# Fitting a nanobody to a mixed hydrophobic and charged site on an N-acetyltransferase

A surface that places oily side chains beside charged ones poses an awkward problem: a binder must cover the former without leaving the latter buried and unpaired. This site, on an N-acetyltransferase from a Flavobacteriales bacterium, mixed phenylalanine, methionine and valine with lysine and glutamate across strands and loops. The binder was a 120-residue nanobody.

Target sequence: MSDLSRIPMVNDTSSRQFEMEVDGRMAKVEYELNGTKMFLTHAKVPKSLAGKGVGAEIVERVFTFIEENNLKLVPMCSFVTAHLRKHPEWKRIVEKGVEV

Starting nanobody: QVQLQESGGGLVQAGGSLRLSCAASGSTSSIKGMGWYRQAPGKEREFVAGIYRTGIKAYADSVKGRFTISRDNDTVYLQMNSLKPEDTAVYYCAAILGLDLLEAGDMDYWGQGTQVTVSS

Structure prediction before any mutation:
Amino acid sequence: MSDLSRIPMVNDTSSRQFEMEVDGRMAKVEYELNGTKMFLTHAKVPKSLAGKGVGAEIVERVFTFIEENNLKLVPMCSFVTAHLRKHPEWKRIVEKGVEV
Amino acid sequence: QVQLQESGGGLVQAGGSLRLSCAASGSTSSIKGMGWYRQAPGKEREFVAGIYRTGIKAYADSVKGRFTISRDNDTVYLQMNSLKPEDTAVYYCAAILGLDLLEAGDMDYWGQGTQVTVSS
Repeated sequence: MSDLSRIPMVNDTSSRQFEMEVDGRMAKVEYELNGTKMFLTHAKVPKSLAGKGVGAEIVERVFTFIEENNLKLVPMCSFVTAHLRKHPEWKRIVEKGVEV
Repeated sequence: QVQLQESGGGLVQAGGSLRLSCAASGSTSSIKGMGWYRQAPGKEREFVAGIYRTGIKAYADSVKGRFTISRDNDTVYLQMNSLKPEDTAVYYCAAILGLDLLEAGDMDYWGQGTQVTVSS
């Protein structure tokens, strides 16, 4: 199992995206922030990183960021909604009224 | 330029059902989601239900479990069951260019409104 725990995630606020560089490739989660709502609009995980858990790892870290910063999640892409369905404990951070 | 055409409003007894439709036409590729707002006399317009292009749905607490939003291409439907007199309002379809269905405003597209009247 790859030890992704040593790879940092960067929040690039000027580009409004979270980034993880793994094996020279960039995984990204793009967002928009409106008040306390963080809309996760796109997730881009390079195909060369498929099967290495990078997608799940970056989403978990983004969800942790949302919770620690007292924000609410609005999932706008299928990658994020798939993760929420697999890990329904994270539905606690989803904006009130939004169904996943 | 997006045009919205609502239909399906009317008069119904409490406990009854209605189905609203809203068809979007024109330059619809920029629409991020569609939904319904309502305004009763003397009240501010309020969010009812919406559906993003991704299929994610949102509902106001007052209608959860009674109303169901669905979408077929550029047409959205609102199935309203177990209607109550307090559901009486003009219902407006909205097509949202921004990301927040719950905060539609001047920069979004709006239908003409369709009256829903629920008698006791």

Nothing was measured experimentally; all structures and binding effects were computational predictions. Residues were numbered sequentially along each chain, without an antibody numbering scheme.

In the starting model, the nanobody's CDR2 touched target M76 and T81 and formed backbone hydrogen bonds with target G97 and E99. CDR3 lay against the target's strand residues E32, K37, F39 and T41, while framework D61 paired with target K96.

## Round 1

Two CDR3 mutations were made: L to W at position 99 and D to F at position 100. The variant's predicted affinity came out far behind the starting design's. L99 had rested against target E32, F39 and T41, and D100 had formed a salt bridge with target K37. The variant could not be placed reliably, so added bulk and lost charge could not be separated as causes.

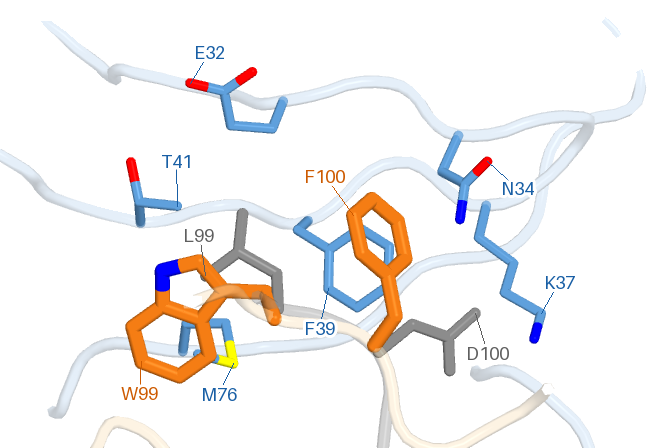
L99W and D100F laid onto the earlier pose near target E32, K37, F39 and T41, with old side chains gray, new ones orange and target residues blue. In every panel, a dashed line is a polar contact in that particular model; the text counts only contacts that most of the models share.

## Round 2

CDR3 received D to S at position 100 and L to I at position 102. The prediction put this pair far behind the starting design. Serine could not supply the charge that D100 offered target K37, a residue L102 had only grazed. The lost salt bridge was a plausible cause, but no dependable pose emerged to check it against.

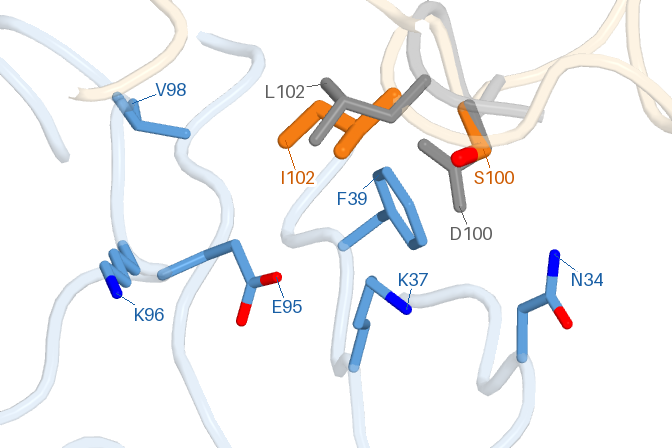
D100S and L102I near target N34, K37, F39 and E95.

## Round 3

CDR2 received I to F at position 56 and Y to N at position 59. Together they greatly weakened predicted binding. I56 had touched the target's helical T81, while Y59 lay against target E99 and hydrogen-bonded to G97 through its backbone. One side chain grew and the other shrank, and the uncertain model did not show which mattered.

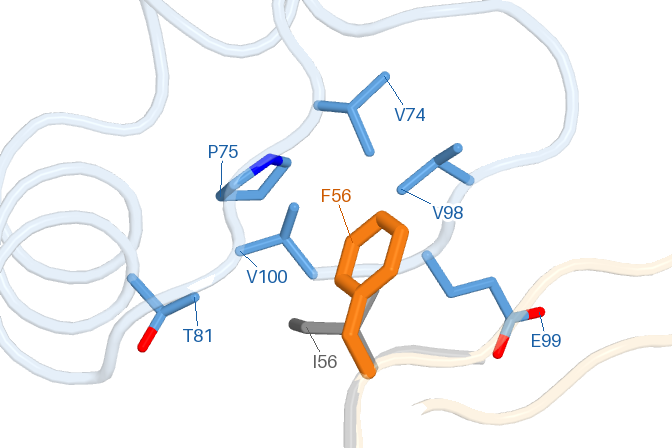
I56F laid onto the earlier pose near target V74, P75 and T81.

## Round 4

The only mutation was Y to W at position 52, in CDR2. Affinity was estimated to be far higher than that of the starting design. Tyrosine had reached only target M76, whereas tryptophan also met F39 and V74, its larger ring apparently covering more of this hydrophobic patch. Binder I56 gained contact with M76, and L102 with target E95. This became the best design so far.

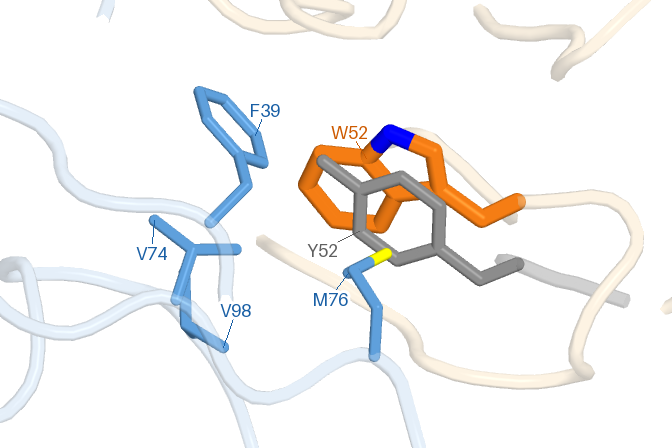
Y52W beside target F39, V74 and M76.

## Round 5

I to M at position 56 in CDR2 was combined with D to Q at position 100 in CDR3. When these were modeled, the complex was strongly destabilized relative to the best design so far. I56 had leaned on target M76, and D100 had bonded to both N34 and K37. Glutamine could offer hydrogen bonds but no salt bridge, though without a trustworthy pose neither mutation could be singled out.

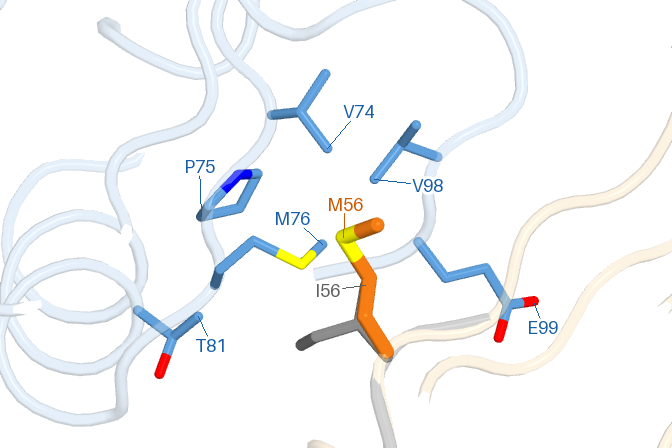
I56M laid onto the earlier pose near target V74, M76 and T81.

## Round 6

CDR2 received K to Y at position 57 and Y to H at position 59. Computed affinity fell far behind the best design so far. The original residues had made backbone hydrogen bonds to target E99 and G97, respectively. Such bonds can in principle survive a change of side chain, yet no convincing placement was found, and the contacts left the loss unexplained.

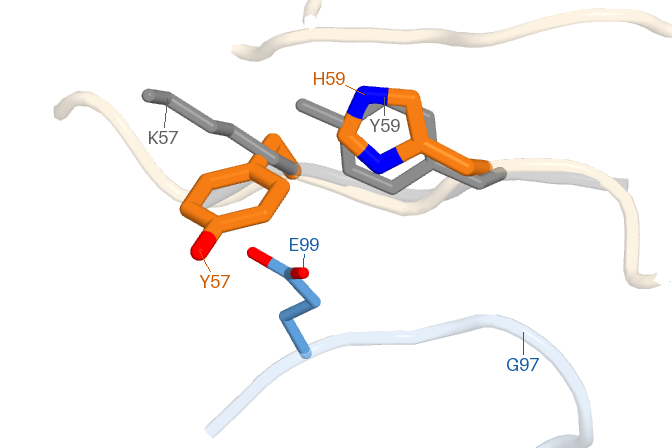
K57Y and Y59H laid onto the earlier pose beside target G97 and E99.

## Round 7

Y to K at position 59 in CDR2 accompanied D to F at position 100 in CDR3. The variant was expected to trail the best design so far. K59 kept the backbone bond to target G97 and formed a salt bridge with E99. F100 touched target E32, N34 and F39 but gave up the bonds to N34 and K37, and binder L102 lost E95. The new ion pair apparently did not repay these losses.

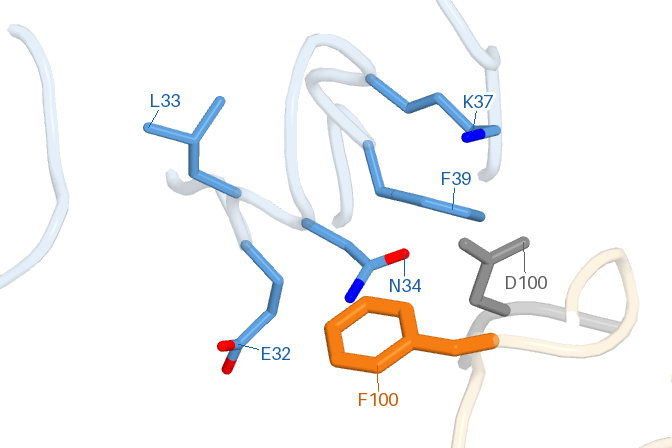
D100F among target E32, N34, K37 and F39.

## Round 8

The mutations were A to R at position 58 in CDR2 and D to N at position 100 in CDR3. They sharply weakened predicted binding. A58 had set its methyl group against target V98, where arginine would need much more room, and asparagine kept the shape of D100 without its charge. Either could have contributed, since the variant's position on the target was unresolved.

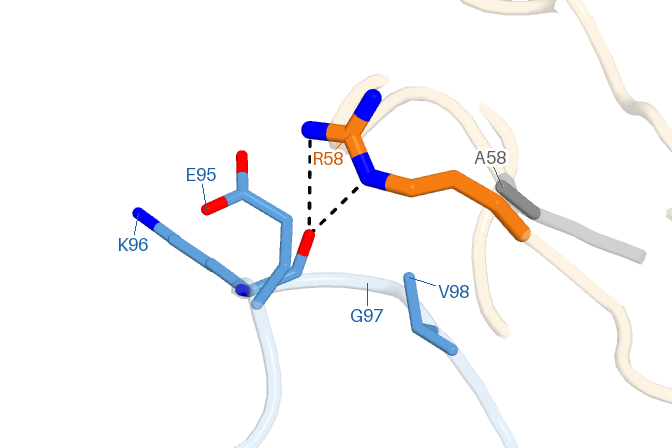
A58R near target E95, K96, G97 and V98.

## Round 9

W to Y at position 52 in CDR2 was paired with L to E at position 102 in CDR3. Estimated affinity was far lower than that of the best design so far. Tyrosine retained target M76 but lost F39 and V74, and binder I56 also lost M76, undoing gains from round 4. E102 brought a negative charge close to target E95, probably adding repulsion where leucine had fitted.

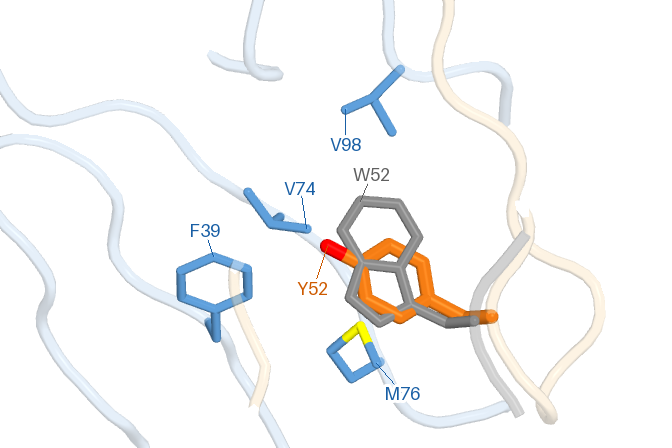
W52Y beside target F39, V74 and M76.

## Round 10

CDR2 received W to Q at position 52 and A to T at position 58. The modeled complex was much less stable than with the best design so far. Q52 kept target V74 and M76 and hydrogen-bonded to the P75 backbone, but lost F39. T58 touched F39 instead of V98. The nanobody had adopted a different pose, so these contacts reflected more than local adjustments.

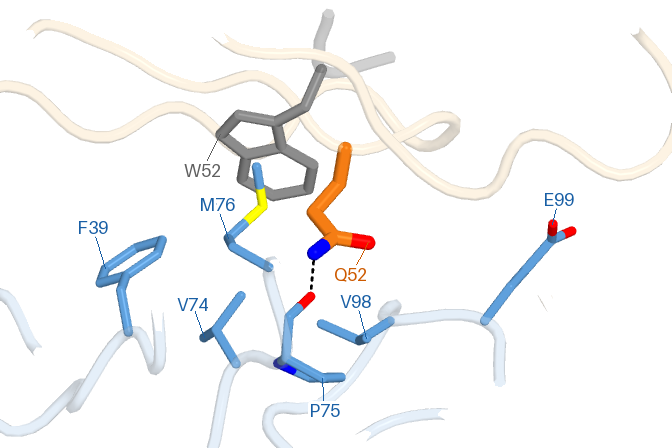
W52Q near target F39, V74, P75 and M76.

## Round 11

T to V at position 54 in CDR2 was combined with L to F at position 99 in CDR3. Predicted affinity came out ahead of the best design so far. Valine settled against target M76, which threonine had only brushed. F99 kept target E32 and F39 and also reached M76, although binder I56 lost that contact. Better nonpolar coverage of the methionine was a likely reason, with the credit undivided. Both mutations were carried forward.

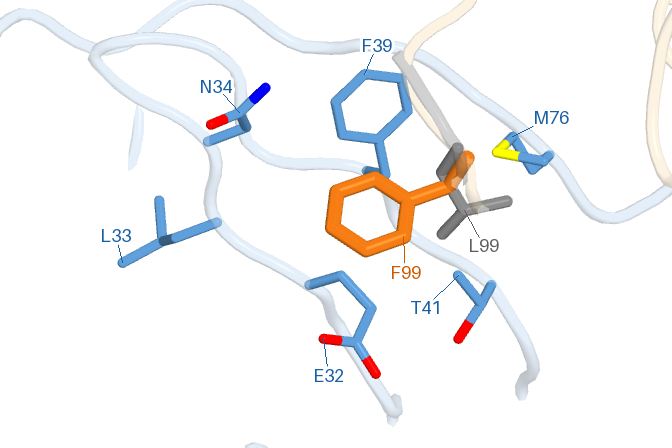
L99F beside target E32, F39, T41 and M76.

## Round 12

CDR3 received D to H at position 100 alone. The prediction placed it far behind the best design so far. Aspartate had touched target F39, hydrogen-bonded to N34 and paired with K37; with histidine, no reliable pose remained. This isolated mutation suggested a need for negative charge here, consistent with the earlier paired trials of neutral residues.

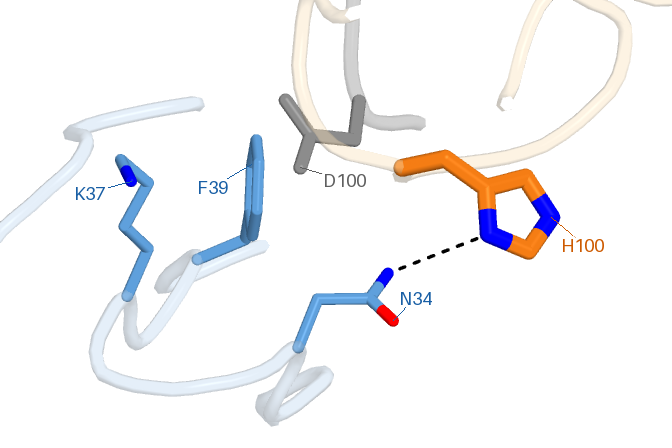
D100H near target N34, K37 and F39.

## Round 13

The single mutation was L to S at position 102, in CDR3. It greatly weakened computed binding. Leucine had lain against target K37 and E95, while serine made only a hydrogen bond to K37. Charged side chains also have hydrocarbon stems, and covering those was probably worth more than a polar bond that water could equally provide.

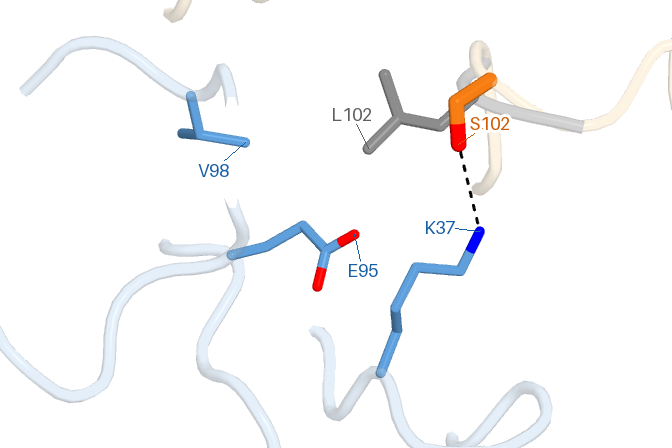
L102S near target K37, E95 and V98.

## Round 14

CDR3 received F to K at position 99 and E to Y at position 103. Affinity was estimated to be far below that of the best design so far. F99 had covered target E32, F39 and M76, and E103 had formed a salt bridge with K37. The pair put a charge at a largely nonpolar contact and removed an ion pair, but the model was too uncertain to apportion the effect.

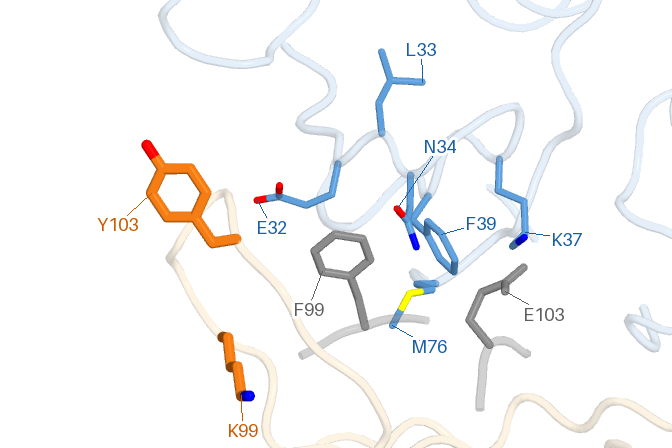
F99K and E103Y laid onto the earlier pose near target E32, K37, F39 and M76.

## Round 15

CDR3 received I to S at position 96 and D to E at position 100. When modeled, they stabilized the complex relative to the best design so far. Neither residue at binder position 96 made a lasting target contact. E100 preserved the interactions with target N34, K37 and F39, and binder I56 regained M76. Glutamate's longer reach or a change in loop shape might have helped, but the contacts did not settle this. Both mutations were kept.

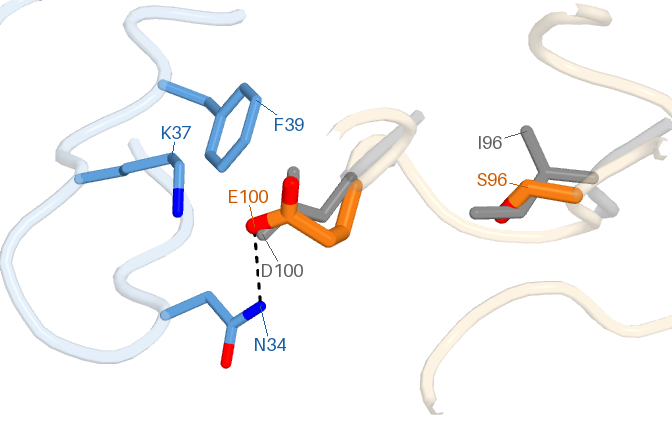
D100E and I96S, with target N34, K37 and F39.

## Round 16

CDR2 received W to R at position 52 and V to D at position 54. Predicted affinity came out far behind the best design so far. Both original residues had contacted target M76, with W52 also spanning F39 and V74. No credible pose was obtained, plausibly because charged groups are costly to bury against such a patch.

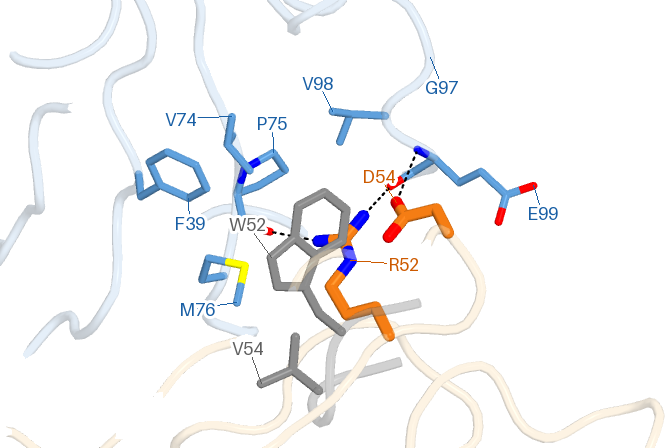
W52R and V54D near target F39, V74 and M76.

## Round 17

The only mutation was E to G at position 103, in CDR3. The variant was expected to fall behind the best design so far. The salt bridge to target K37 disappeared, as did a hydrogen bond from binder D106 to target N34. Glycine removed the charge and may also have loosened the loop.

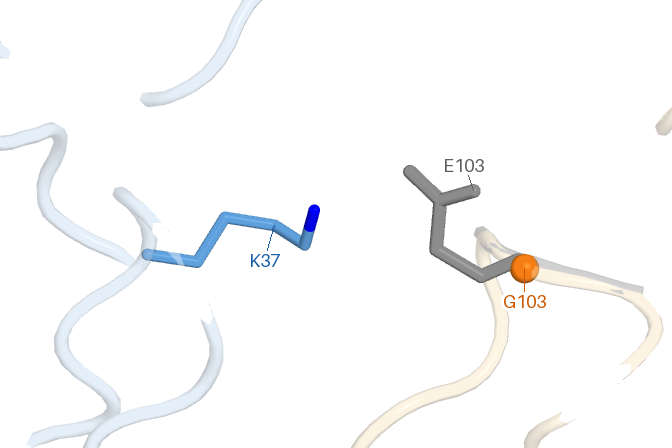
E103G near target K37.

## Round 18

CDR2 received A to Y at position 58 and Y to K at position 59. Together they greatly weakened predicted binding. Y58 kept target V98, added G97 and hydrogen-bonded to E95, while K59 again paired with E99. In CDR3, however, E100 lost its close fit against target K37 and F39, and L102 lost E95. Local gains seemed to come at the other loop's expense.

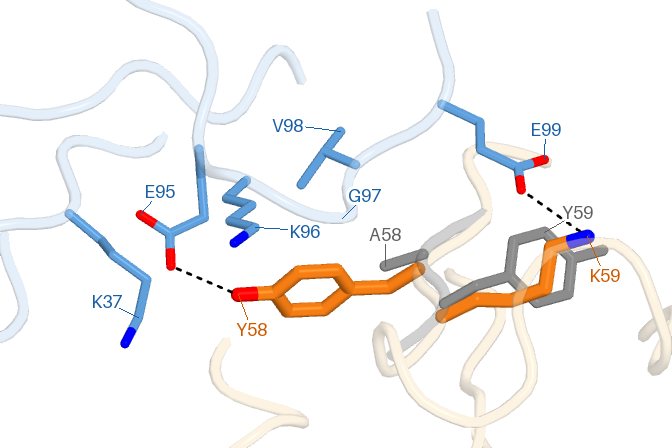
A58Y and Y59K beside target E95, G97, V98 and E99.

## Round 19

CDR2 received A to Q at position 58 alone. Estimated affinity was far lower than that of the best design so far. Glutamine kept target V98, touched G97 and hydrogen-bonded to the K96 backbone. Yet binder E100 lost target F39, and L102 lost K37 and E95. A larger residue here apparently disturbed the seating of CDR3, in keeping with round 18.

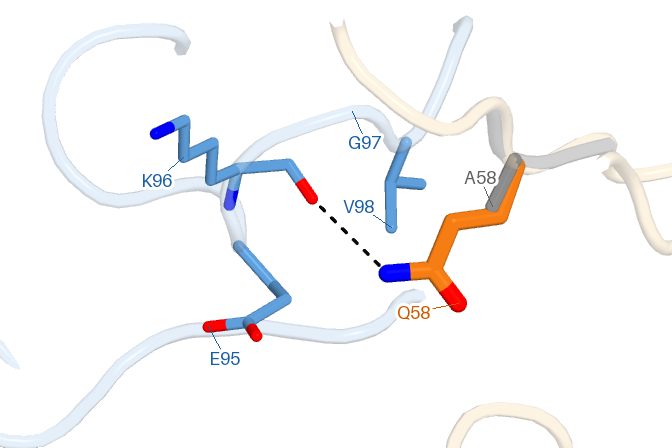
A58Q beside target K96, G97 and V98.

## What the predictions favored

The best design overall came from round 15 and carried Y52W, T54V, I96S, L99F and D100E. Its interface was modeled with confidence, and its predicted binding was far stronger than the starting design's.

Final nanobody: QVQLQESGGGLVQAGGSLRLSCAASGSTSSIKGMGWYRQAPGKEREFVAGIWRVGIKAYADSVKGRFTISRDNDTVYLQMNSLKPEDTAVYYCAASLGFELLEAGDMDYWGQGTQVTVSS

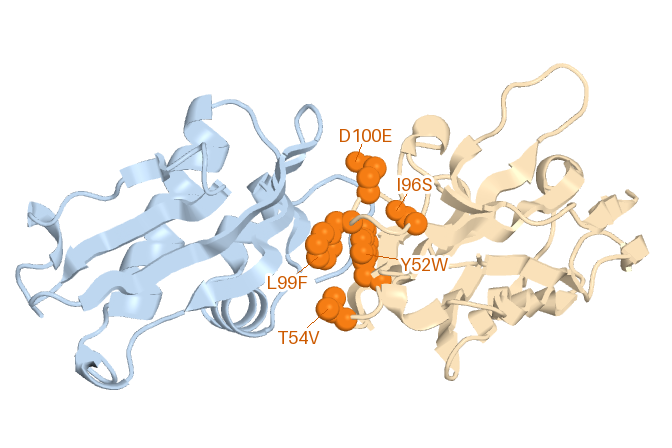
The whole final complex, with the target pale blue, the nanobody pale orange and side chains that differ from the start as orange spheres.

The predictions favored hydrophobic coverage of target F39, V74 and M76. Tryptophan at binder position 52 had the clearest support, joined around M76 by V54, I56 and F99. Beside this patch, they favored acidic side chains at binder positions 100 and 103 to pair with target K37, and leucine at 102 against K37 and E95. Binder E100 and D106 also hydrogen-bonded to target N34.

Along the target's terminal loop, the favored arrangement kept the backbone bonds from binder K57 and Y59, the salt bridge from D61 to target K96, and a small alanine at position 58 against target V98.

The predictions argued against enlarging binder position 58, removing the charge at 100 or 103, or shrinking 102 to serine. Paired mutations also cautioned against charges on the hydrophobic patch and an acid beside target E95. A new hydrogen bond or salt bridge was not favored when it came with the loss of established contacts.